# Mutating a nanobody against OsmY

The target was the osmotically-inducible protein OsmY from an unclassified Dyella.

Target sequence: MKPSQRGPRDEPGDPAGHAGEQGPRRAQPDDEDILHTICERLAGDADVDASEIDVSVRDGRVLLAGMVPSRQTRRDAEAIAESARGVHEVENRLKVESEDTPPF

Starting nanobody, numbered sequentially along its chain: QVQLVESGGGLVQPRGSLRLSCAASGFLFRYYRMSWYRQAPGKEREMVSTISKGGKSTNYSDSVKGRFTISRDNAKNTVYLHMNSLKPEDTAVYYCNAPNMFDPPWGQGTQVTVSS

The predicted pose of the binder on its target:
Amino acid sequence: MKPSQRGPRDEPGDPAGHAGEQGPRRAQPDDEDILHTICERLAGDADVDASEIDVSVRDGRVLLAGMVPSRQTRRDAEAIAESARGVHEVENRLKVESEDTPPF
Amino acid sequence: QVQLVESGGGLVQPRGSLRLSCAASGFLFRYYRMSWYRQAPGKEREMVSTISKGGKSTNYSDSVKGRFTISRDNAKNTVYLHMNSLKPEDTAVYYCNAPNMFDPPWGQGTQVTVSS
């Protein structure tokens, strides 16, 4: 399983060097902070219907679920989730309507 | 921490109606899809309805479609199930839950009994 399927995420080992404890002004965001950030960024994106994307967060791990209209929307949602501070992993379970919906 | 408290159940005659409520606390309710489930004695818990976090999208199991309506009030952190045209086969303990939450806790549920 390759991380390249998660969009343009680049996980540097350390912010501003080697120490997460040296974060400039605040402690690591908790899961509620991460959830809030991701949901608000999704809601602010004109190409993403945030109300149809389910976001779950645990220990910096993000799960995305729901249906989206295109592969581009799936990638965009993943990129937004990956961009939030404190996120260490994004599991993208979004399904694309044109690809994952059988005729019935 | 996360708490889900179901209420509104009771004994009702066939073709009767009930409104269930689920009060949620300890998490950012407005960001989660919410679902209603039910469990009859000796049976597995089954989902009967689900509603998206914004309330725009709803879905129902075939057994309740047309009779039950799910809704939510994000200002009150509450999800509802309006049950109409009740049948004896709707007898069960009803639960709400956030299906996409990691390790979602279950409340005690609320008993619905339809008798004739």
């Amino acid at each position: 399983m390759k991380p390249s399927q998660r969009g343009p995420r680049d996980e540097p080992g350390d912010p501003a060097g080697h120490a997460g404890e040296q974060g400039p002004r605040r402690a690591q965001p908790d899961d509620e902070d991460i959830l809030h950030t991701i949901c608000e960024r999704l809601a602010g994106d004109a190409d993403v219907d945030a109300s149809e994307i389910d976001v779950s967060v645990r220990d910096g791990r993000v799960l995305l679920a729901g249906m989206v209209p295109s592969r581009q929307t799936r990638r965009d949602a993943e990129a937004i989730a990956e961009s939030a501070r404190g996120v260490h992993e994004v599991e993208n379970r979004l399904k694309v309507e044109s690809e994952d919906t059988p005729p019935f | 921490q996360v708490q889900l408290v179901e209420s509104g159940g009771g004994l009702v005659q066939p073709r009767g109606s009930l409104r269930l409520s689920c009060a949620a606390s300890g998490f950012l309710f407005r960001y989660y899809r919410m679902s209603w489930y039910r469990q009859a004695p000796g049976k597995e818990r089954e989902m009967v309805s689900t509603i998206s976090k914004g309330g725009k999208s709803t879905n129902y199991s075939d057994s309740v479609k047309g009779r039950f309506t799910i809704s939510r009030d994000n200002a009150k952190n509450t999800v509802y199930l309006h049950m109409n045209s009740l049948k004896p086969e709707d007898t069960a303990v009803y639960y709400c839950n956030a299906p996409n939450m990691f390790d979602p806790p279950w409340g005690q549920g609320t008993q619905v009994t339809v008798s004739s």

Every structure and binding outcome described here was computed, and none was measured.

## CDR1, CDR2 and CDR3 around the target's strand

The first mutant combined R33G in CDR1 with D103E in CDR3, and was predicted to weaken binding. The binder's R33 had lain against the target's D54 and formed a salt bridge with it, whereas glycine offered only a backbone hydrogen bond. At position 103, glutamate kept the salt bridge that aspartate had made with target R58.

Nearby, the binder's Y31 lost its hydrogen bond to target E40, and its Y32 moved from target L35 to S56. Removing the arginine was the likelier cause, though the mutations were not tested separately. The starting design remained the baseline.

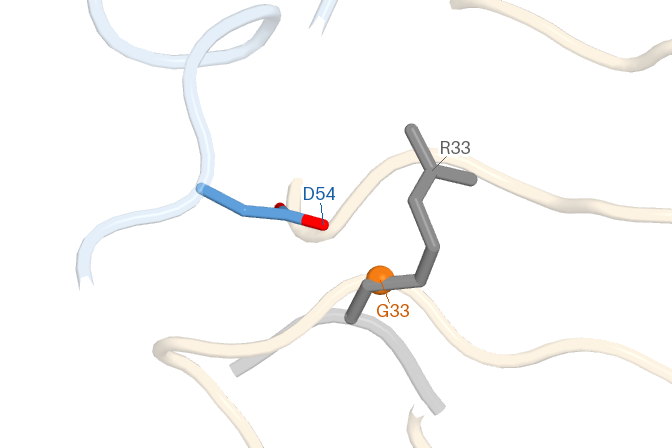
R33G beside target D54, with the old side chain in gray, the new residue in orange and the target in blue. Throughout, dashed lines are the polar contacts of just the one model drawn; the discussion ignores those that don't recur across predictions.

Next came G54N in CDR2 with N100Y in CDR3, and the modelled interaction got stronger. The binder's G54 had only grazed target S51, but asparagine settled against it. Y100 preserved the backbone hydrogen bond to target S56 and added packing against D54 and A65, plausibly because a broad ring can cover strand surface that asparagine cannot.

The binder's T50 and N59 also picked up contact with target F104, while its K56 lost a salt bridge to target D49. This comparison could not divide the credit between the mutations, and both entered the baseline.

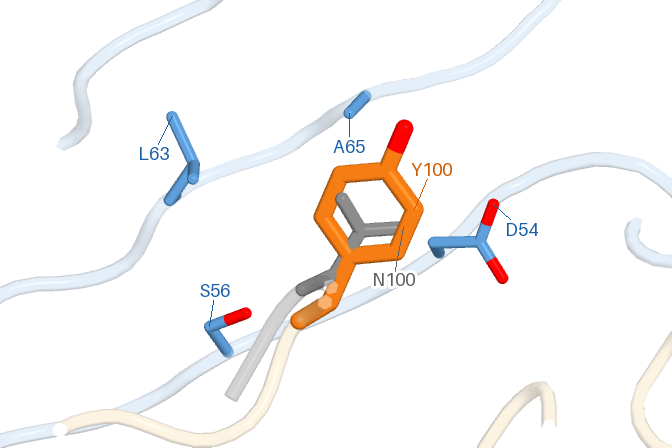
N100Y with target residues D54, S56, L63 and A65.

## CDR2 and the target's C-terminus

N59E left predicted binding about the same. The binder's N59 had rested against F104, the target's last residue, while glutamate found no steady partner. The binder's M47 and T50 lost touch with F104 too, which suggested that this tail contributed little. The mutation was not kept.

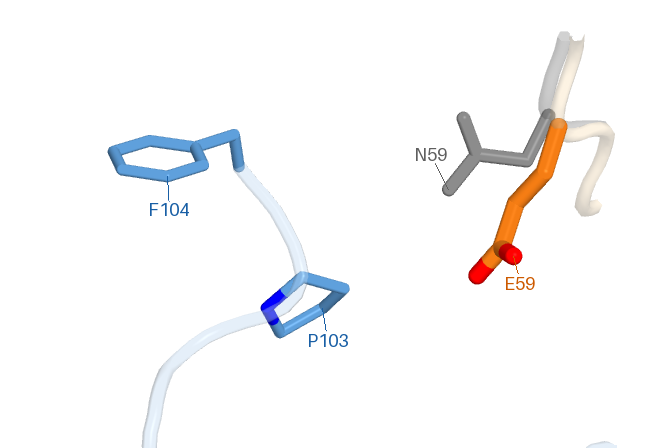
N59E near target residues P103 and F104.

With T50E, the nanobody was about as likely to bind as the baseline, by the model. Threonine's contact with target F104 disappeared, as did that of the binder's M47, and glutamate made no lasting contact in return. A carboxylate is a poor partner for a phenyl ring, but again the ring seemed dispensable. The baseline kept T50.

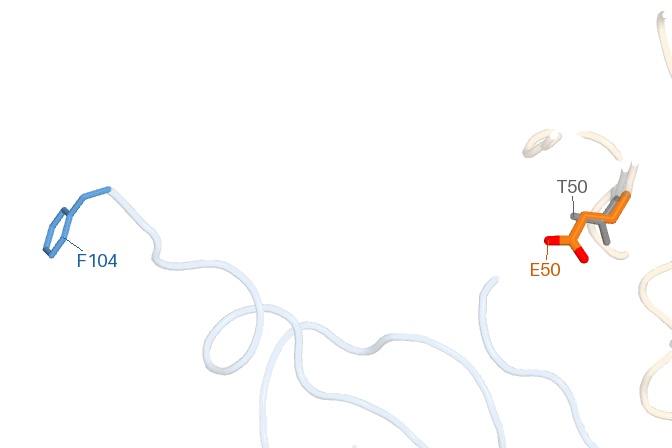
T50E near target F104.

## CDR3 along the strands

Y100T weakened the modelled interaction. Threonine retained the backbone hydrogen bond to target S56 and still leaned on D54, but it no longer reached A65. The short, branched side chain probably covered too little of the surface that tyrosine had spanned, and Y100 stayed.

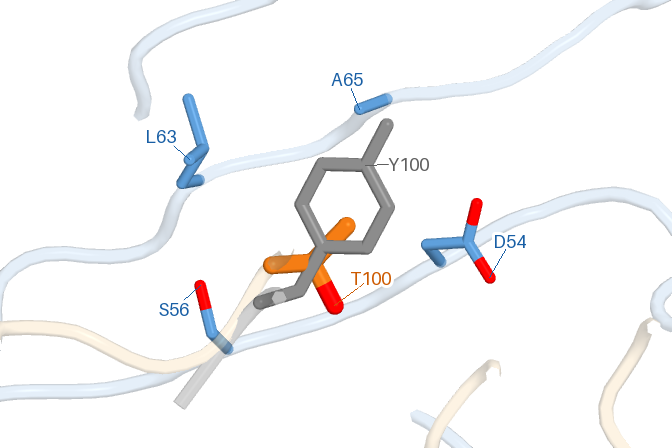
Y100T with target residues D54, S56, L63 and A65.

Two residues along, F102P was predicted to strengthen binding. Phenylalanine had stretched across the target's S56, V57 and R58, while proline touched only R58, so the contacts did not explain the gain. One possibility is that proline, whose ring restricts the backbone, held CDR3 in a shape suited to the strand. P102 was carried forward.

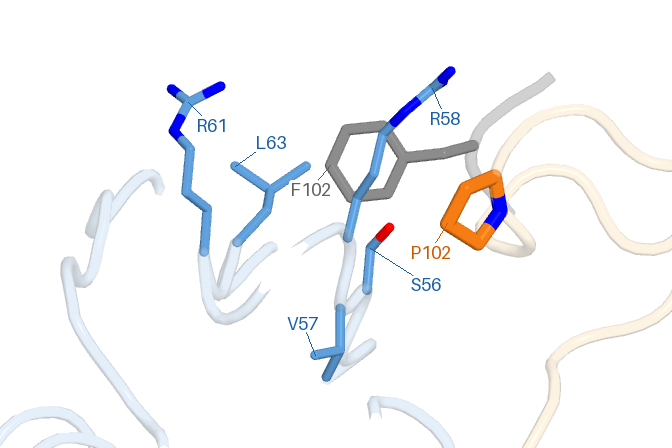
F102P with target residues S56, V57, R58, R61 and L63.

## CDR2 and CDR1 at the helices

S52N in CDR2 made the nanobody more likely to bind, by the model. Serine had only brushed target S51. Asparagine hydrogen-bonded to the backbone of that residue and also to target E52. Its amide reaches farther than a serine hydroxyl and can donate to more than one acceptor, which probably suited this polar helical turn. N52 joined the baseline.

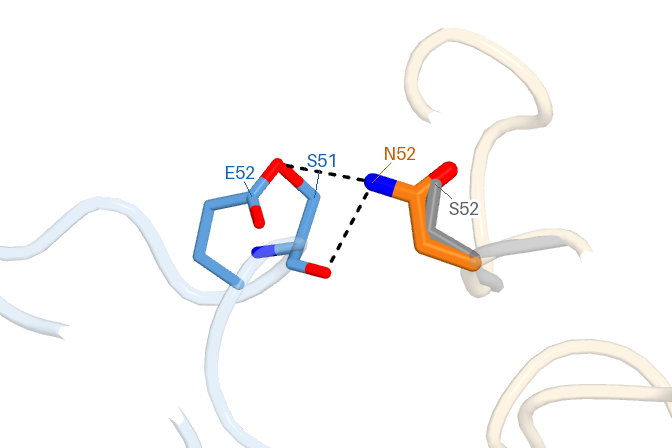
S52N beside target S51 and E52, with the old binder laid onto the new pose.

In CDR1, R30L made no appreciable difference to predicted binding. Arginine had made glancing contact with the target's H36 and E40, and leucine had no consistent contact at all. Despite the nearby glutamate, the positive charge apparently added little at this edge of the interface. The baseline was unchanged.

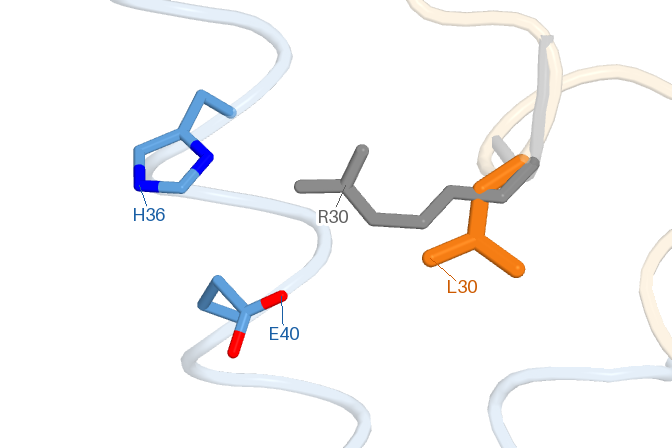
R30L near target residues H36 and E40.

## The loops facing target E52 and D54

A double mutant, S57H in CDR2 with Y100R in CDR3, was predicted to weaken binding greatly. Histidine pressed against target E52, which serine had hardly reached. Arginine kept the packing against target D54 and A65 and added a salt bridge to D54, but the backbone hydrogen bond to S56 was gone. Elsewhere, the binder's R33 gained a salt bridge to target E52, and its N52 and M47 gained packing.

A busier interface was therefore no guarantee of a better prediction. Losing the backbone bond or the aromatic ring may have outweighed the additions, although the histidine could also have been responsible. Neither mutation was kept.

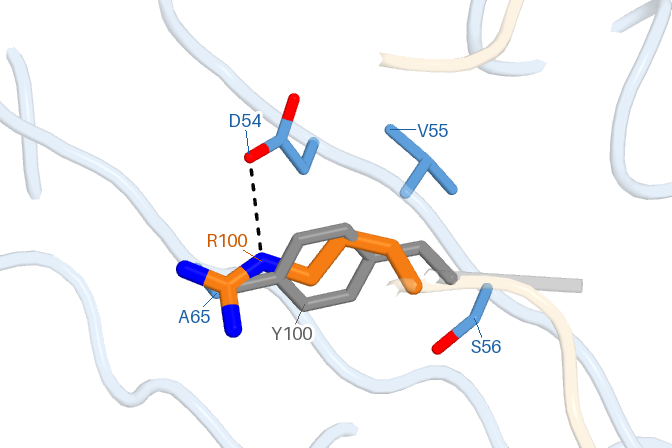
Y100R with target residues D54, V55, S56 and A65.

Y100G left the nanobody far less likely to bind, by the model. The mutant could not be placed on the target with confidence, so there were no new contacts to interpret. Glycine removed the ring that had covered target D54 and A65, and its flexibility may also have loosened the backbone that bonded to S56. The baseline retained tyrosine.

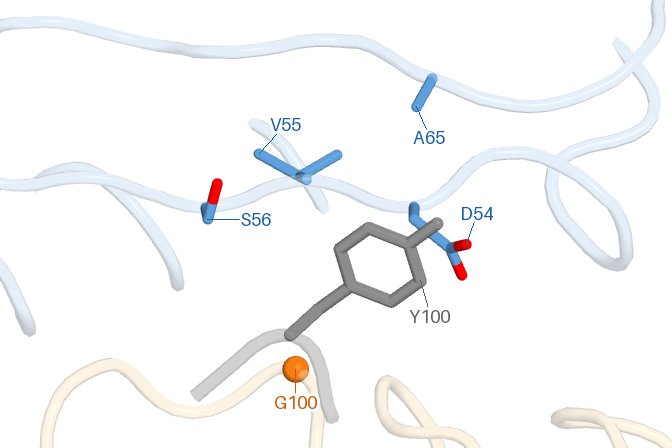
Y100G with target residues D54, V55, S56 and A65.

## CDR1 and CDR2 between helix and strand

The modelled interaction got weaker with F27Y in CDR1. Both phenylalanine and tyrosine merely skimmed target E32, leaving no explanation in the contacts. The added hydroxyl might have disturbed the way the loop sat against the rest of the nanobody, but that was conjecture. F27 stayed.

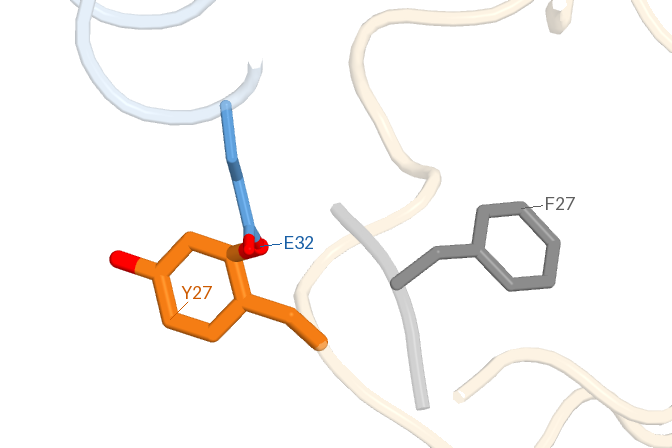
F27Y near target E32.

Pairing K53E with S57G in CDR2 sharply weakened predicted binding, and no reliable arrangement of the complex emerged. The binder's K53 had hydrogen-bonded to the backbone of target A50 and I53, while its S57 had only lightly met target E52.

Lysine can donate hydrogen bonds to backbone carbonyls. Glutamate cannot, and it would bring negative charge toward the target's acidic E52 and D54. That made K53E the stronger suspect, though glycine could have destabilized the loop as well. Both mutations were dropped.

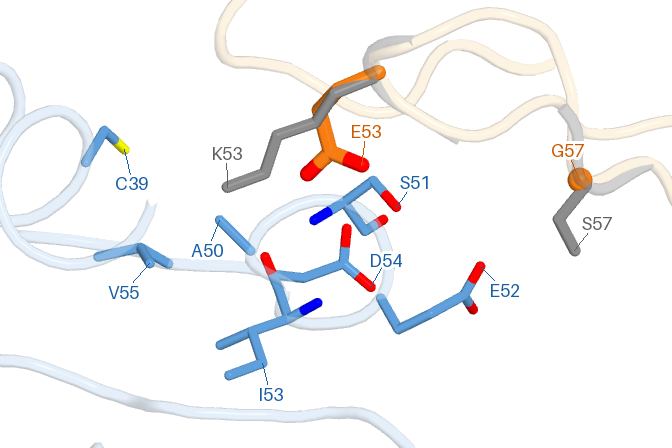
K53E and S57G laid onto the earlier design's pose, with target residues including A50, S51, E52, I53 and D54.

Y32L in CDR1 made the modelled interaction much weaker. Tyrosine had sat against L35 on the target's helix, but leucine met D54 on its strand, and the nanobody shifted position. The binder's Y31 lost its packing against target H36 and E40, along with its hydrogen bond to E40.

New contacts from the binder's L28 and R33 did not compensate. The ring at position 32 seemed to help seat CDR1 on the helix in a way that hydrophobicity alone could not, and the baseline kept it.

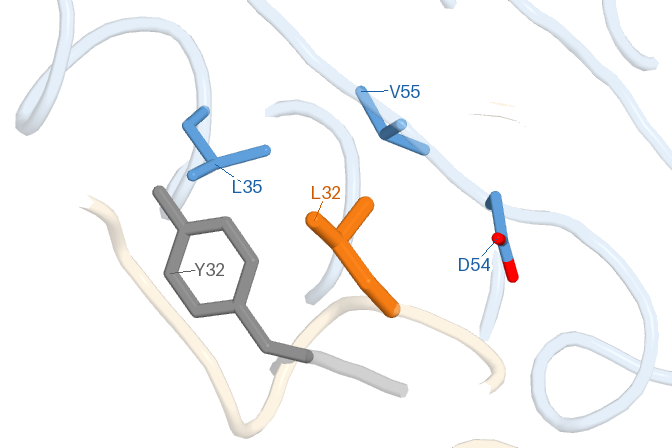
Y32L with target residues L35, D54 and V55.

## CDR3 and neighboring CDR1

Y100L was predicted to weaken binding by a wide margin. Like threonine, leucine kept the contact with target D54 and the backbone bond to S56 but missed A65. The binder also lost the salt bridge from its D103 to target R58, and the packing of its Y31 against target E40. Tyrosine's shape may thus have helped to align other parts of the interface. Leucine was not adopted.

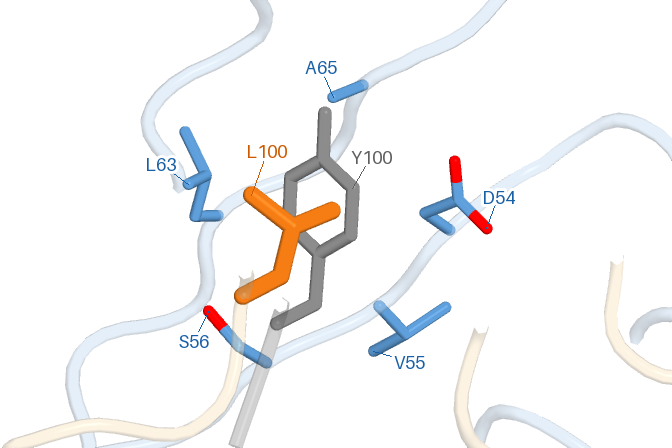
Y100L with target residues D54, V55, S56, L63 and A65.

By the model, P99R made the nanobody less likely to bind. Neither proline nor arginine held a steady contact with the target, and the only gain was between the binder's M47 and target F104, so the contacts did not account for the result. Proline may have braced the loop next to Y100, and it remained in the baseline.

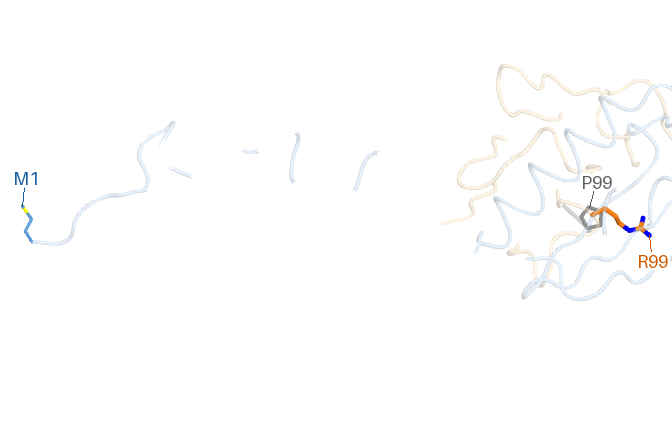
P99R with target residue M1.

With Y32A, predicted binding fell steeply. Alanine lost tyrosine's contact with target L35 and found no replacement, while the binder's N54 came away from target S51. The binder's L28 gained contact with L35, as it had in the Y32L mutant, again without rescuing the design. Both substitutions pointed to a need for a large ring here, and Y32 was retained.

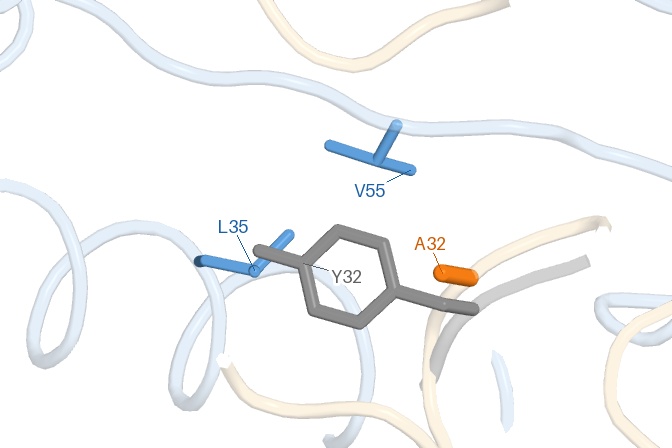
Y32A with target residues L35 and V55.

Y100N restored the starting residue at that position, and the modelled interaction got far weaker. Asparagine still touched target D54, but the nanobody moved, and both the A65 contact and the backbone bond to S56 were lost. Because the binder's N54 was still present, this mutant showed that tyrosine mattered in its own right, at least in this background. The baseline stood.

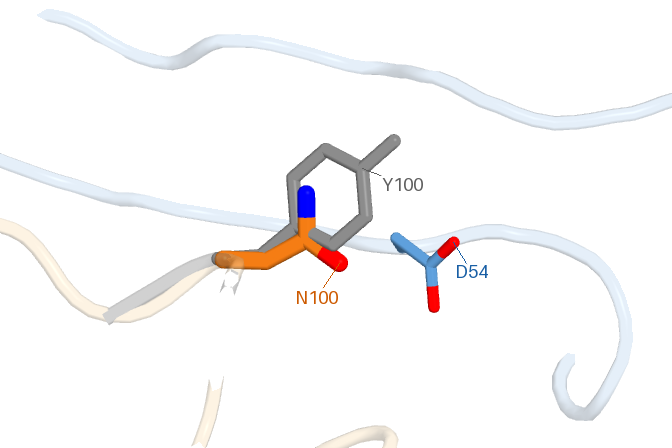
Y100N beside target D54, with the old binder laid onto the new pose.

## The whole interface

The best design carried S52N, G54N, N100Y and F102P, and was predicted to bind far more strongly than the starting nanobody, with a confidently modelled interface.

Final sequence: QVQLVESGGGLVQPRGSLRLSCAASGFLFRYYRMSWYRQAPGKEREMVSTINKNGKSTNYSDSVKGRFTISRDNAKNTVYLHMNSLKPEDTAVYYCNAPYMPDPPWGQGTQVTVSS

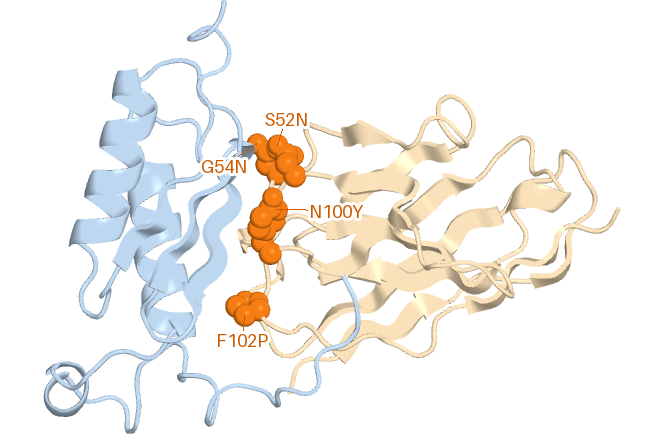
The final complex, with the target in pale blue, the binder in pale orange and the side chains that differ from the start as orange spheres.

Along the target's strands, the predictions favored tyrosine at binder position 100, spanning target D54 and A65 while its backbone bonded to S56. Smaller or aliphatic replacements all fared worse, as did arginine in a double mutant. Proline was preferred to phenylalanine at 102 and to arginine at 99, perhaps for loop shape. The binder's R33 and D103 supplied opposite charges for target D54 and R58, although neither was changed alone.

On the helix running through target L35, the predictions favored tyrosine at binder position 32, with neighboring Y31 lying across target L35, H36, C39 and E40. Around target A50 to I53, they favored hydrogen-bond donors in CDR2: asparagine at 52 and probably lysine at 53. The binder's N54 also bonded to target S51 in the final design, but its own contribution was never isolated.

Mutations at binder positions 30, 50 and 59 made little predicted difference, and contact with the target's tail appeared optional. The changes to avoid, by the model, were giving up the tyrosine at 32 or 100, adding a hydroxyl to F27 and, less certainly, removing the positive charge at 33 or reversing it at 53.